# Reading a two-helix binder on archaeal ribosomal protein S8

## The target and its site

The target is 30S ribosomal protein S8 from Archaea, a protein of the small ribosomal subunit that binds ribosomal RNA. The sequence used here may be one domain of it.

Target sequence: MAVDILADALNKIKLYDRNGKRECSVKYSKLLENVLIQLRDHGYVESVEKVEDGKGGRLEVKLKGAIKELAVIKPNKPVKKHEWYTIEAMYLPAIGYGRLIVTTPKGVITNEEAREQKLGGRLIAYVF

The site combines several kinds of surface. A loop from Ile73 to Pro78 carries two lysines, Lys74 and Lys77, and two prolines. Next to it are strand residues, including Lys68, Glu69, Tyr126 and Phe128. A helix ending at Met90 and Tyr91 leads into a second loop, with Leu92 and Pro93.

The binder is a 64-residue minibinder whose first two helices, joined by a short loop, lie on this site.

Starting binder: GPEQKEEARSLLEHFDKLAKYISPKTLVERIEALLEYYKNQGNTFMYEKVKARLEEARAELAAQ

In the starting design, helix 1 places Glu7 by Pro75 and Lys77, His14 by Tyr91 and Tyr126, and Tyr21 by Glu69 and Phe128. Helix 2 places Arg30 by Ala89 and Pro93, and Tyr37 by Lys77 and Met90. Every structure and every verdict below is computed; no assay has tested any of them.

## Where the helices meet Ala89 to Pro93

What happens when two helix 1 residues change together, E6Y and H14R? Glu6 makes only slight contact with the target's Lys74. His14 does much more: it hydrogen-bonds to the backbone of Met90 and Tyr91, packs against Tyr91 and Tyr126, and hydrogen-bonds to Tyr126.

The pair is predicted to weaken binding, so the starting design remains the running best. The model finds no reliable placement for this variant, so its new contacts cannot be read. Arginine lacks histidine's aromatic ring, which may matter between two tyrosines, but the changes are not separated.

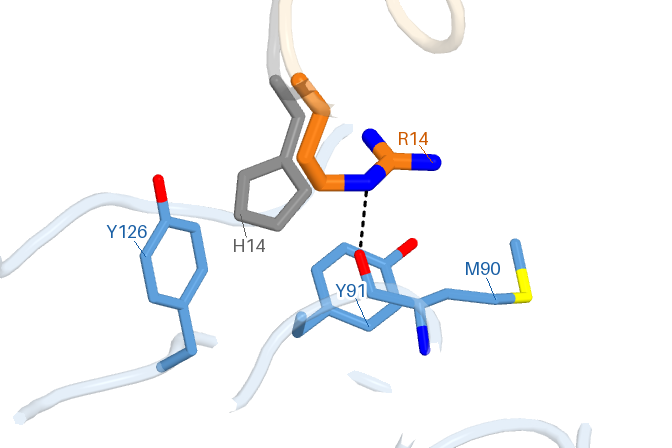
H14R, with the old side chain gray, the new one orange, and the target's Met90, Tyr91 and Tyr126 blue. In every panel, a dashed line is a polar contact in that particular model; the description keeps to bonds found in a majority of the models.

Does helix 2 prefer a lysine to an arginine? This variant makes R30K alongside P2A. Pro2 has no steady contact with the target, while Arg30 hydrogen-bonds to the backbone of Ala89, Leu92 and Pro93 and packs on Ala89.

Predicted binding is essentially unchanged, and the starting design stays in place. Lys30 keeps all three backbone bonds but packs on Pro93 instead of Ala89, while the binder's Tyr21 loses its packing on Pro93. Both side chains are long and positively charged, which fits the even result.

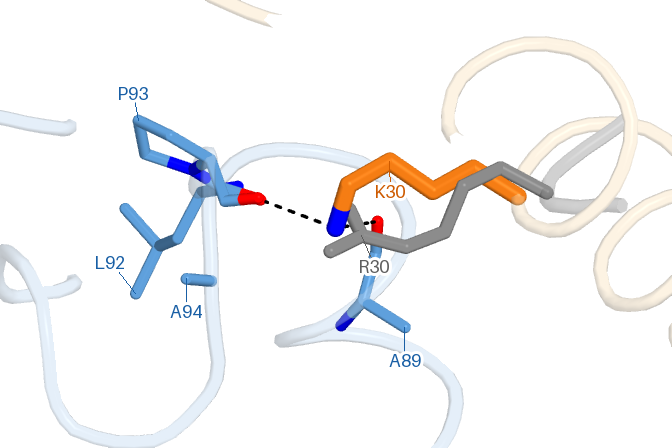
R30K beside the target's Ala89, Leu92, Pro93 and Ala94.

What if R30K returns with a different partner, L34T? Leu34 sits one helical turn further along helix 2 and packs on the target's Met90.

This combination is predicted to strengthen binding by a large margin and becomes the running best. Lys30 bonds to the backbone of Ala89 and Leu92 and packs on Pro93; Thr34 still touches Met90; the binder's Leu11 now packs on Tyr91. Since R30K made no clear difference beside P2A, L34T is the likelier source of the gain, though it is never tested alone. The contacts do not show why it would help.

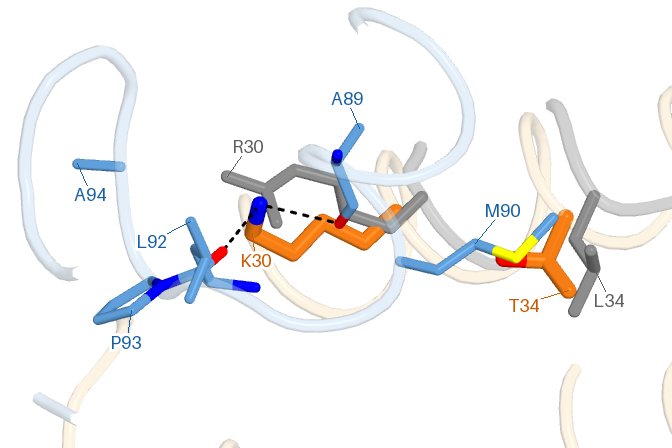
R30K and L34T beside the target's Ala89, Met90, Leu92, Pro93 and Ala94.

Can a different aromatic residue stand in for His14? H14Y is tried with K30N. His14 still has its bonds and packing around Met90, Tyr91 and Tyr126, and Lys30 holds the backbone of Ala89 and Leu92.

The model expects much weaker binding, and the running best is kept. No dependable pose emerges. Tyrosine is aromatic and can hydrogen-bond, but it is larger than histidine and may fit poorly; asparagine is shorter than lysine, so either change could be at fault.

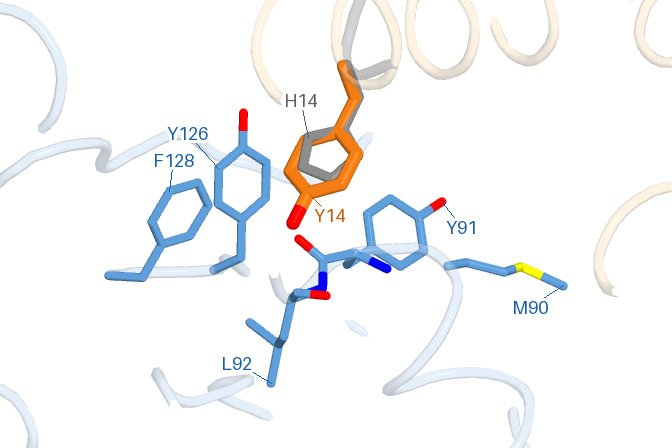
H14Y laid onto the earlier design's pose, with the target's Met90, Tyr91, Leu92, Tyr126 and Phe128.

How much does the length of an acidic side chain matter? E7D keeps the negative charge on a shorter side chain, and K30Y accompanies it. Glu7 packs on the target's Pro75 and forms a salt bridge with Lys77; Lys30 has the contacts just described.

Binding is predicted to weaken greatly, leaving the running best unchanged. Again the placement is too uncertain to read. Aspartate may fall short of Lys77, but K30Y also removes a positive charge, and the two effects cannot be told apart.

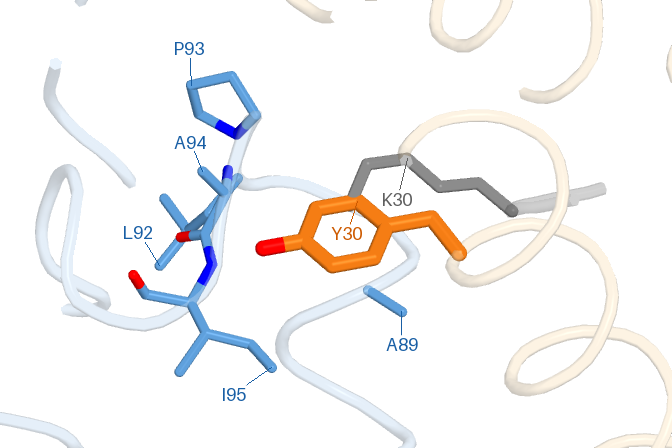
K30Y beside the target's Ala89, Leu92, Pro93, Ala94 and Ile95.

## The start of helix 1 and the facing helix 2

Is there room for large aromatic residues near the lysine-bearing loop? The changes are E3W and S10Y. Glu3 packs on the target's Pro75, and Ser10 hydrogen-bonds to the backbone of Lys74.

The prediction is a severe loss of binding, and the running best stands. With no trustworthy pose, there are no new contacts to compare. Both replacements are far bulkier than the originals, so crowding is a reasonable suspicion, but no more than that.

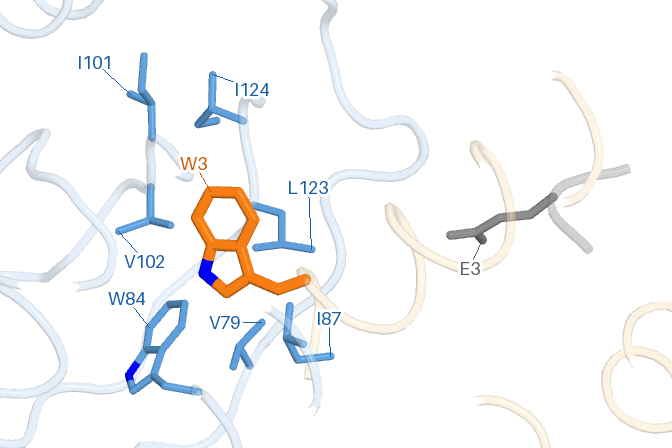
E3W laid onto the earlier design's pose, with the target's Val79, Trp84, Ile87, Ile101, Val102, Leu123 and Ile124.

Would arginine serve as well as lysine in the improved design? K30R restores the starting residue, and N40E changes a helix 2 position with no steady target contact.

This variant is predicted to bind far more weakly, so Lys30 remains. Arg30 bonds to the backbone of Ala89, Leu92 and Pro93 and packs on Ala89, yet Ser10 loses its bond at Lys74 and Leu18 its packing on Phe128. The local contacts at position 30 do not explain so large a drop. Lysine and arginine looked equivalent in the starting design, so the answer may depend on the surrounding residues.

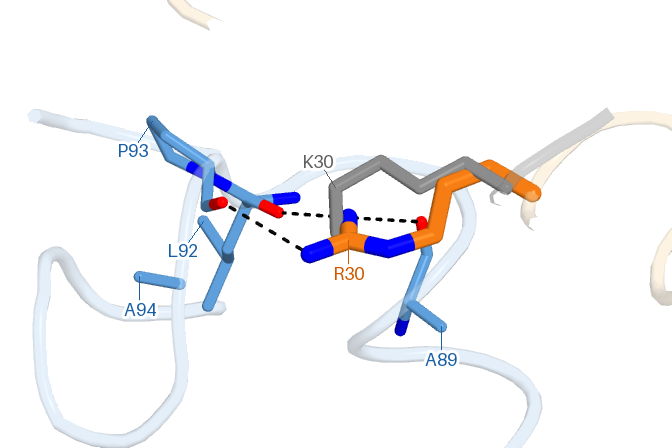
K30R beside the target's Ala89, Leu92, Pro93 and Ala94.

What does a reversed charge do at position 30? K30E comes with K17R. Lys17, on helix 1, packs on the target's Glu69 but also lies near Lys14, which has the same charge.

Predicted binding falls sharply, and neither change is carried forward. The model gives no firm pose. K17R preserves the positive charge while K30E reverses one, making K30E the more disruptive change on paper, though the variant does not isolate it.

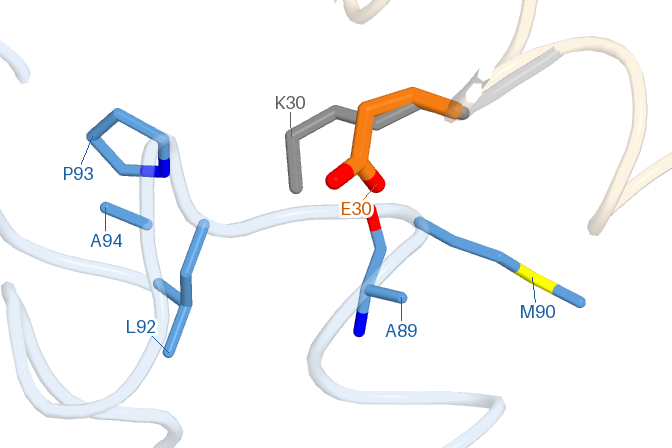
K30E laid onto the earlier design's pose, with the target's Ala89, Met90, Leu92, Pro93 and Ala94.

Does helix 1 need its acidic residues at the start? E3R and E6F replace two of them. Glu3 packs on the target's Pro75 and Glu6 on Lys74.

The pair is expected to weaken binding greatly, and the running best holds. Its pose cannot be trusted. Both changes remove negative charge near a loop rich in lysine, which plausibly hurts.

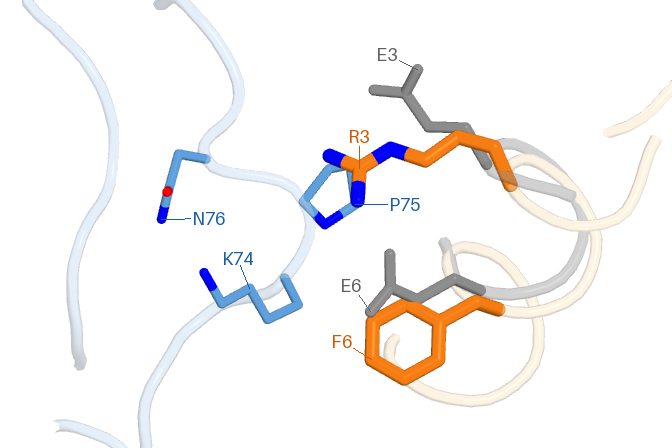
E3R and E6F laid onto the earlier design's pose, with the target's Lys74, Pro75 and Asn76.

What if the acid facing Lys77 becomes a base? E7R is paired with K30R. Glu7 packs on Pro75 and forms the salt bridge with Lys77; Lys30 bonds to the backbone of Ala89 and Leu92.

A large loss of binding is predicted, so the design does not change. Arg7 still packs on Pro75 but has no salt bridge, and Glu6 no longer packs on Lys74. Placing positive charge near Lys77 is a likely penalty, yet K30R also accompanied a large loss earlier.

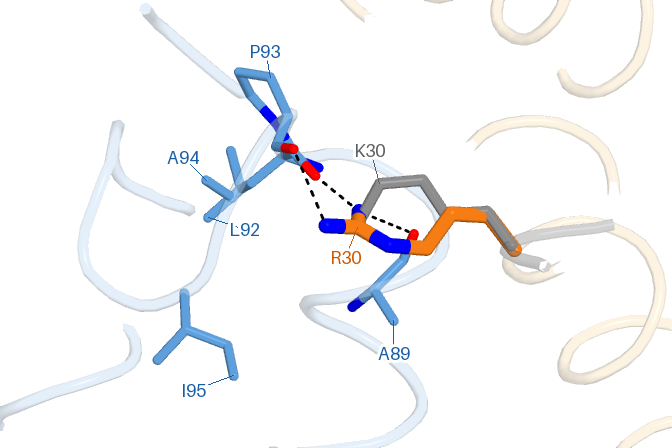
K30R beside the target's Ala89, Leu92, Pro93, Ala94 and Ile95.

Can shape alone replace polarity? E7Q keeps roughly the size of glutamate without its charge, and H14F keeps an aromatic ring without histidine's polar nitrogens. The originals supply the Lys77 salt bridge and the hydrogen bonds around Met90, Tyr91 and Tyr126.

Apparently not: binding is predicted to weaken severely, and both originals stay. The variant has no dependable pose. Losing charge at one position and hydrogen-bonding ability at the other is a fair explanation, with the shares unknown.

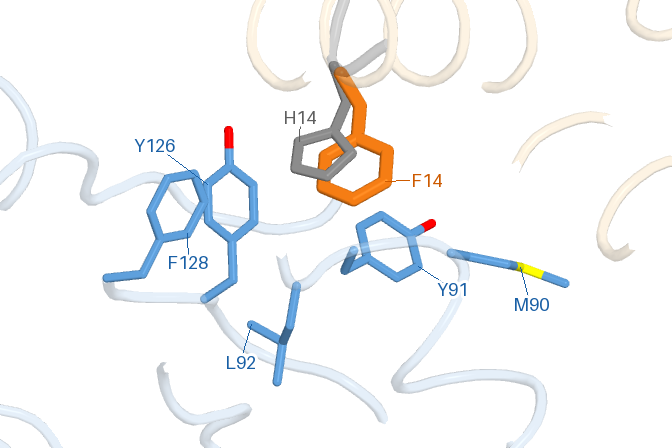
H14F laid onto the earlier design's pose, with the target's Met90, Tyr91, Leu92, Tyr126 and Phe128.

## Helix 1 along the strands, and the turn after it

Does a larger hydrophobic residue improve the packing near Pro93? L18F is tried with E3Q. Leu18 packs on the target's Pro93 and Phe128, and Glu3 on Pro75.

Binding is predicted to weaken by a wide margin, and the running best is kept. Yet Phe18 reaches Met90, Tyr91, Leu92, Pro93 and Phe128, and the binder's Tyr38 gains packing on Met90. Gln3 loses steady contact. Those added contacts do not explain the result; they show that more touching need not mean better predicted binding.

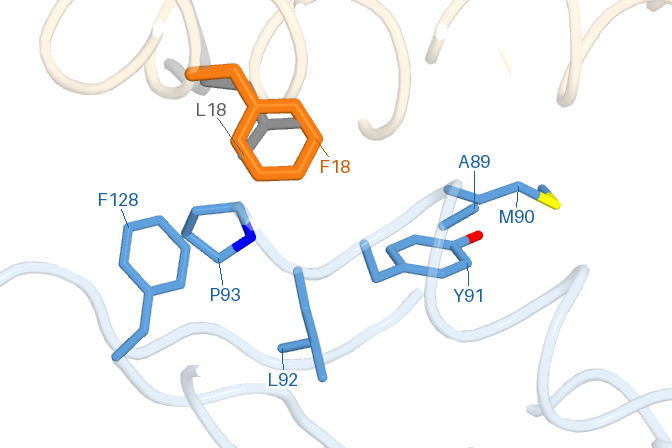
L18F beside the target's Ala89, Met90, Tyr91, Leu92, Pro93 and Phe128.

What does a slightly longer polar residue do at position 10? S10N is combined with A33V. Ser10 bonds to the backbone of Lys74, while Ala33, on helix 2, has no steady target contact.

The pair is predicted to strengthen binding clearly, and it becomes the running best. Asn10 bonds to the backbone of both Val72 and Lys74 and packs on Ile73 and Lys74. Val33 only grazes Thr86, Ala89 and Met90. Elsewhere, Glu6 gains a salt bridge with Lys74, Tyr21 a hydrogen bond to the backbone of Lys68, and Tyr38 one to Lys77. Asparagine's longer polar side chain probably contributes, but A33V may too.

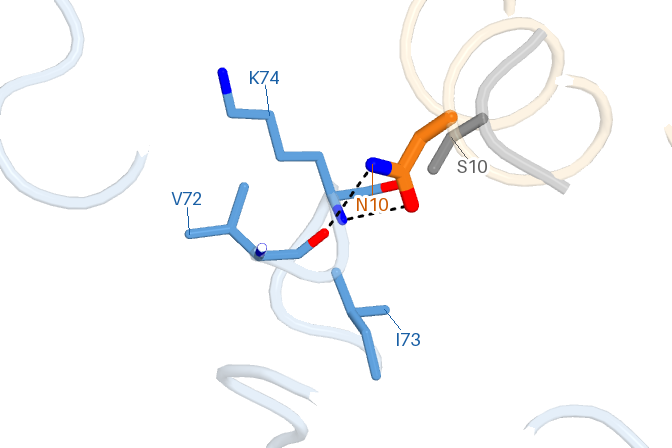
S10N beside the target's Val72, Ile73 and Lys74.

How sensitive are the turn and the far part of helix 2? The changes are I22V and Q41K. Ile22, in the loop, packs on the target's Pro93, and Gln41 hydrogen-bonds to Glu83.

The predicted result is much weaker binding, and both are dropped. The binder now sits differently: Val22 has no steady contact, and Lys41 forms salt bridges with Glu112 and Glu116. Attraction between lysine and those acids may favor the other placement, though I22V could also loosen the original one.

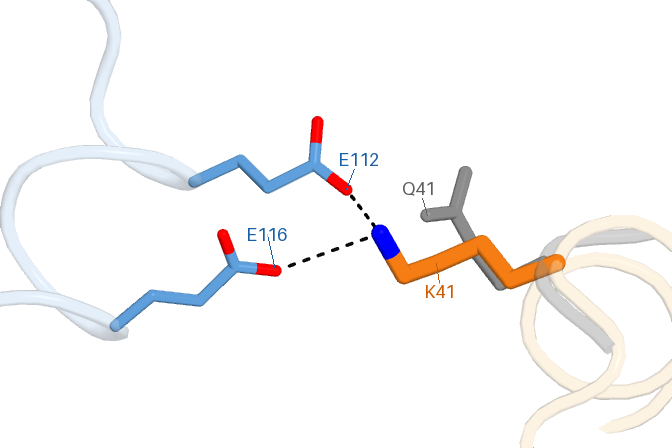
Q41K, with the old binder laid onto the new pose and the target's Glu112 and Glu116 shown.

What follows when a base faces Lys74? E6K is made with K30M. Glu6 packs on Lys74 and forms a salt bridge with it; Lys30 keeps its backbone bonds and its packing on Pro93.

Binding is again predicted to drop steeply, with the running best retained. The pose shifts, leaving Lys6 without steady contact and Met30 against the target's Asn11, Lys12 and Leu15. Like charges at Lys74 probably disfavor the original placement, while K30M removes another polar anchor.

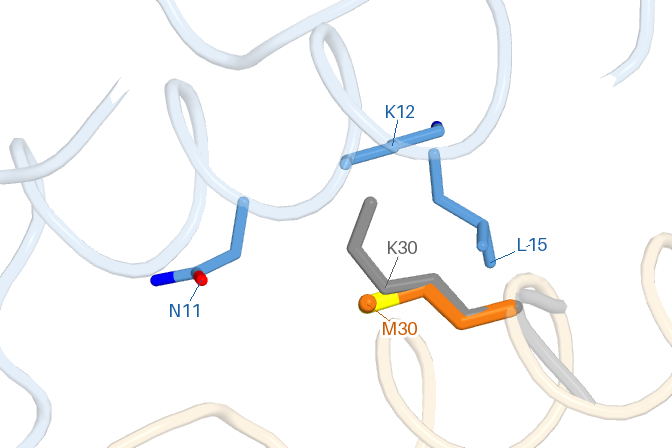
K30M, with the old binder laid onto the new pose and the target's Asn11, Lys12 and Leu15 shown.

Would removing Lys17's charge ease the crowding with Lys14? K17L tests this beside K30L. Lys17 packs on the target's Glu69 despite its like-charged neighbor, and Lys30 bonds to the backbone of Ala89 and Leu92.

The variant is predicted to bind much less well, so both lysines stay. Leu17 still packs on Glu69 and Leu30 packs on Ala89, but the backbone bonds at position 30 are gone. Glu6 loses its salt bridge, and Asn10 its bond at Val72 and its packing on Ile73. Leucine's nonpolar side chain cannot replace lysine's hydrogen bonds, a probable part of the cost.

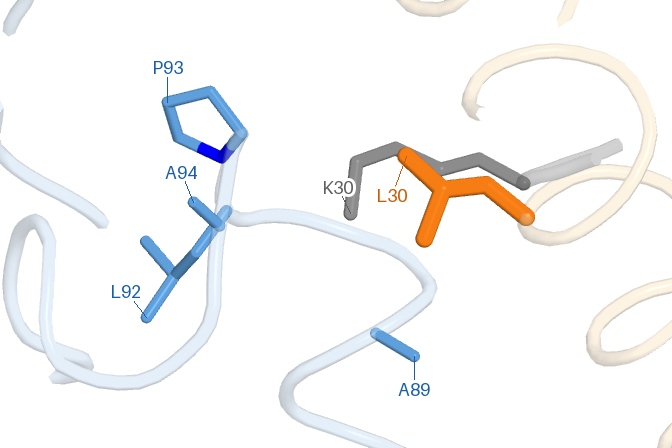
K30L beside the target's Ala89, Leu92, Pro93 and Ala94.

The overall best is therefore the design carrying S10N, R30K, A33V and L34T, predicted to bind far more strongly than the start.

Final binder: GPEQKEEARNLLEHFDKLAKYISPKTLVEKIEVTLEYYKNQGNTFMYEKVKARLEEARAELAAQ

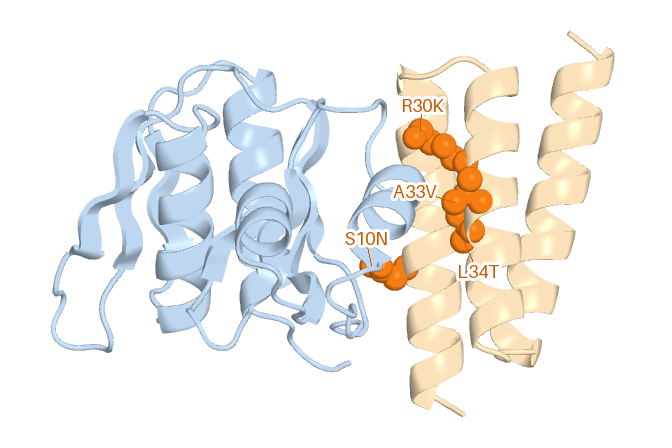
The whole final complex, with the target pale blue, the binder pale orange, and the side chains that differ from the start as orange spheres.

## What this target wants from a binder

The predictions favor a helix 1 that matches the lysine-bearing loop with acid. Glu6 faces Lys74 and Glu7 faces Lys77; no replacement tried at either position helps, including neutral, basic and shorter ones, though each came with another change. Position 10 favors a compact polar residue that can bond to the loop's backbone. Asparagine looks better than serine, with some credit possibly due to A33V.

Further along, His14 combines an aromatic ring with hydrogen bonding near Tyr91 and Tyr126. Arginine, tyrosine and phenylalanine all appear in weaker variants, so histidine is the safest choice. Leu18 and Ile22 suit the hydrophobic area around Pro93, and extra bulk at 18 is not supported. Lys17 is best left alone, although its replacements were only tried beside changes at position 30.

On helix 2, lysine is favored at position 30 in the improved design. Asparagine, tyrosine, glutamate, methionine, leucine and even arginine all accompany large predicted losses. The arginine case is the most telling, because one of its partners, N40E, lies at a position without steady contact. Thr34 seems valuable against Met90, for reasons the contacts leave open. Gln41 fits beside Glu83, whereas a lysine there may draw the binder toward Glu112 and Glu116.

What to avoid, then, is positive charge facing Lys74 or Lys77, large residues forced into the start of helix 1, and the assumption that more contacts mean stronger binding. Tyr21 and Tyr37 also make broad contacts in the final model, but neither was varied, so their importance remains an expectation.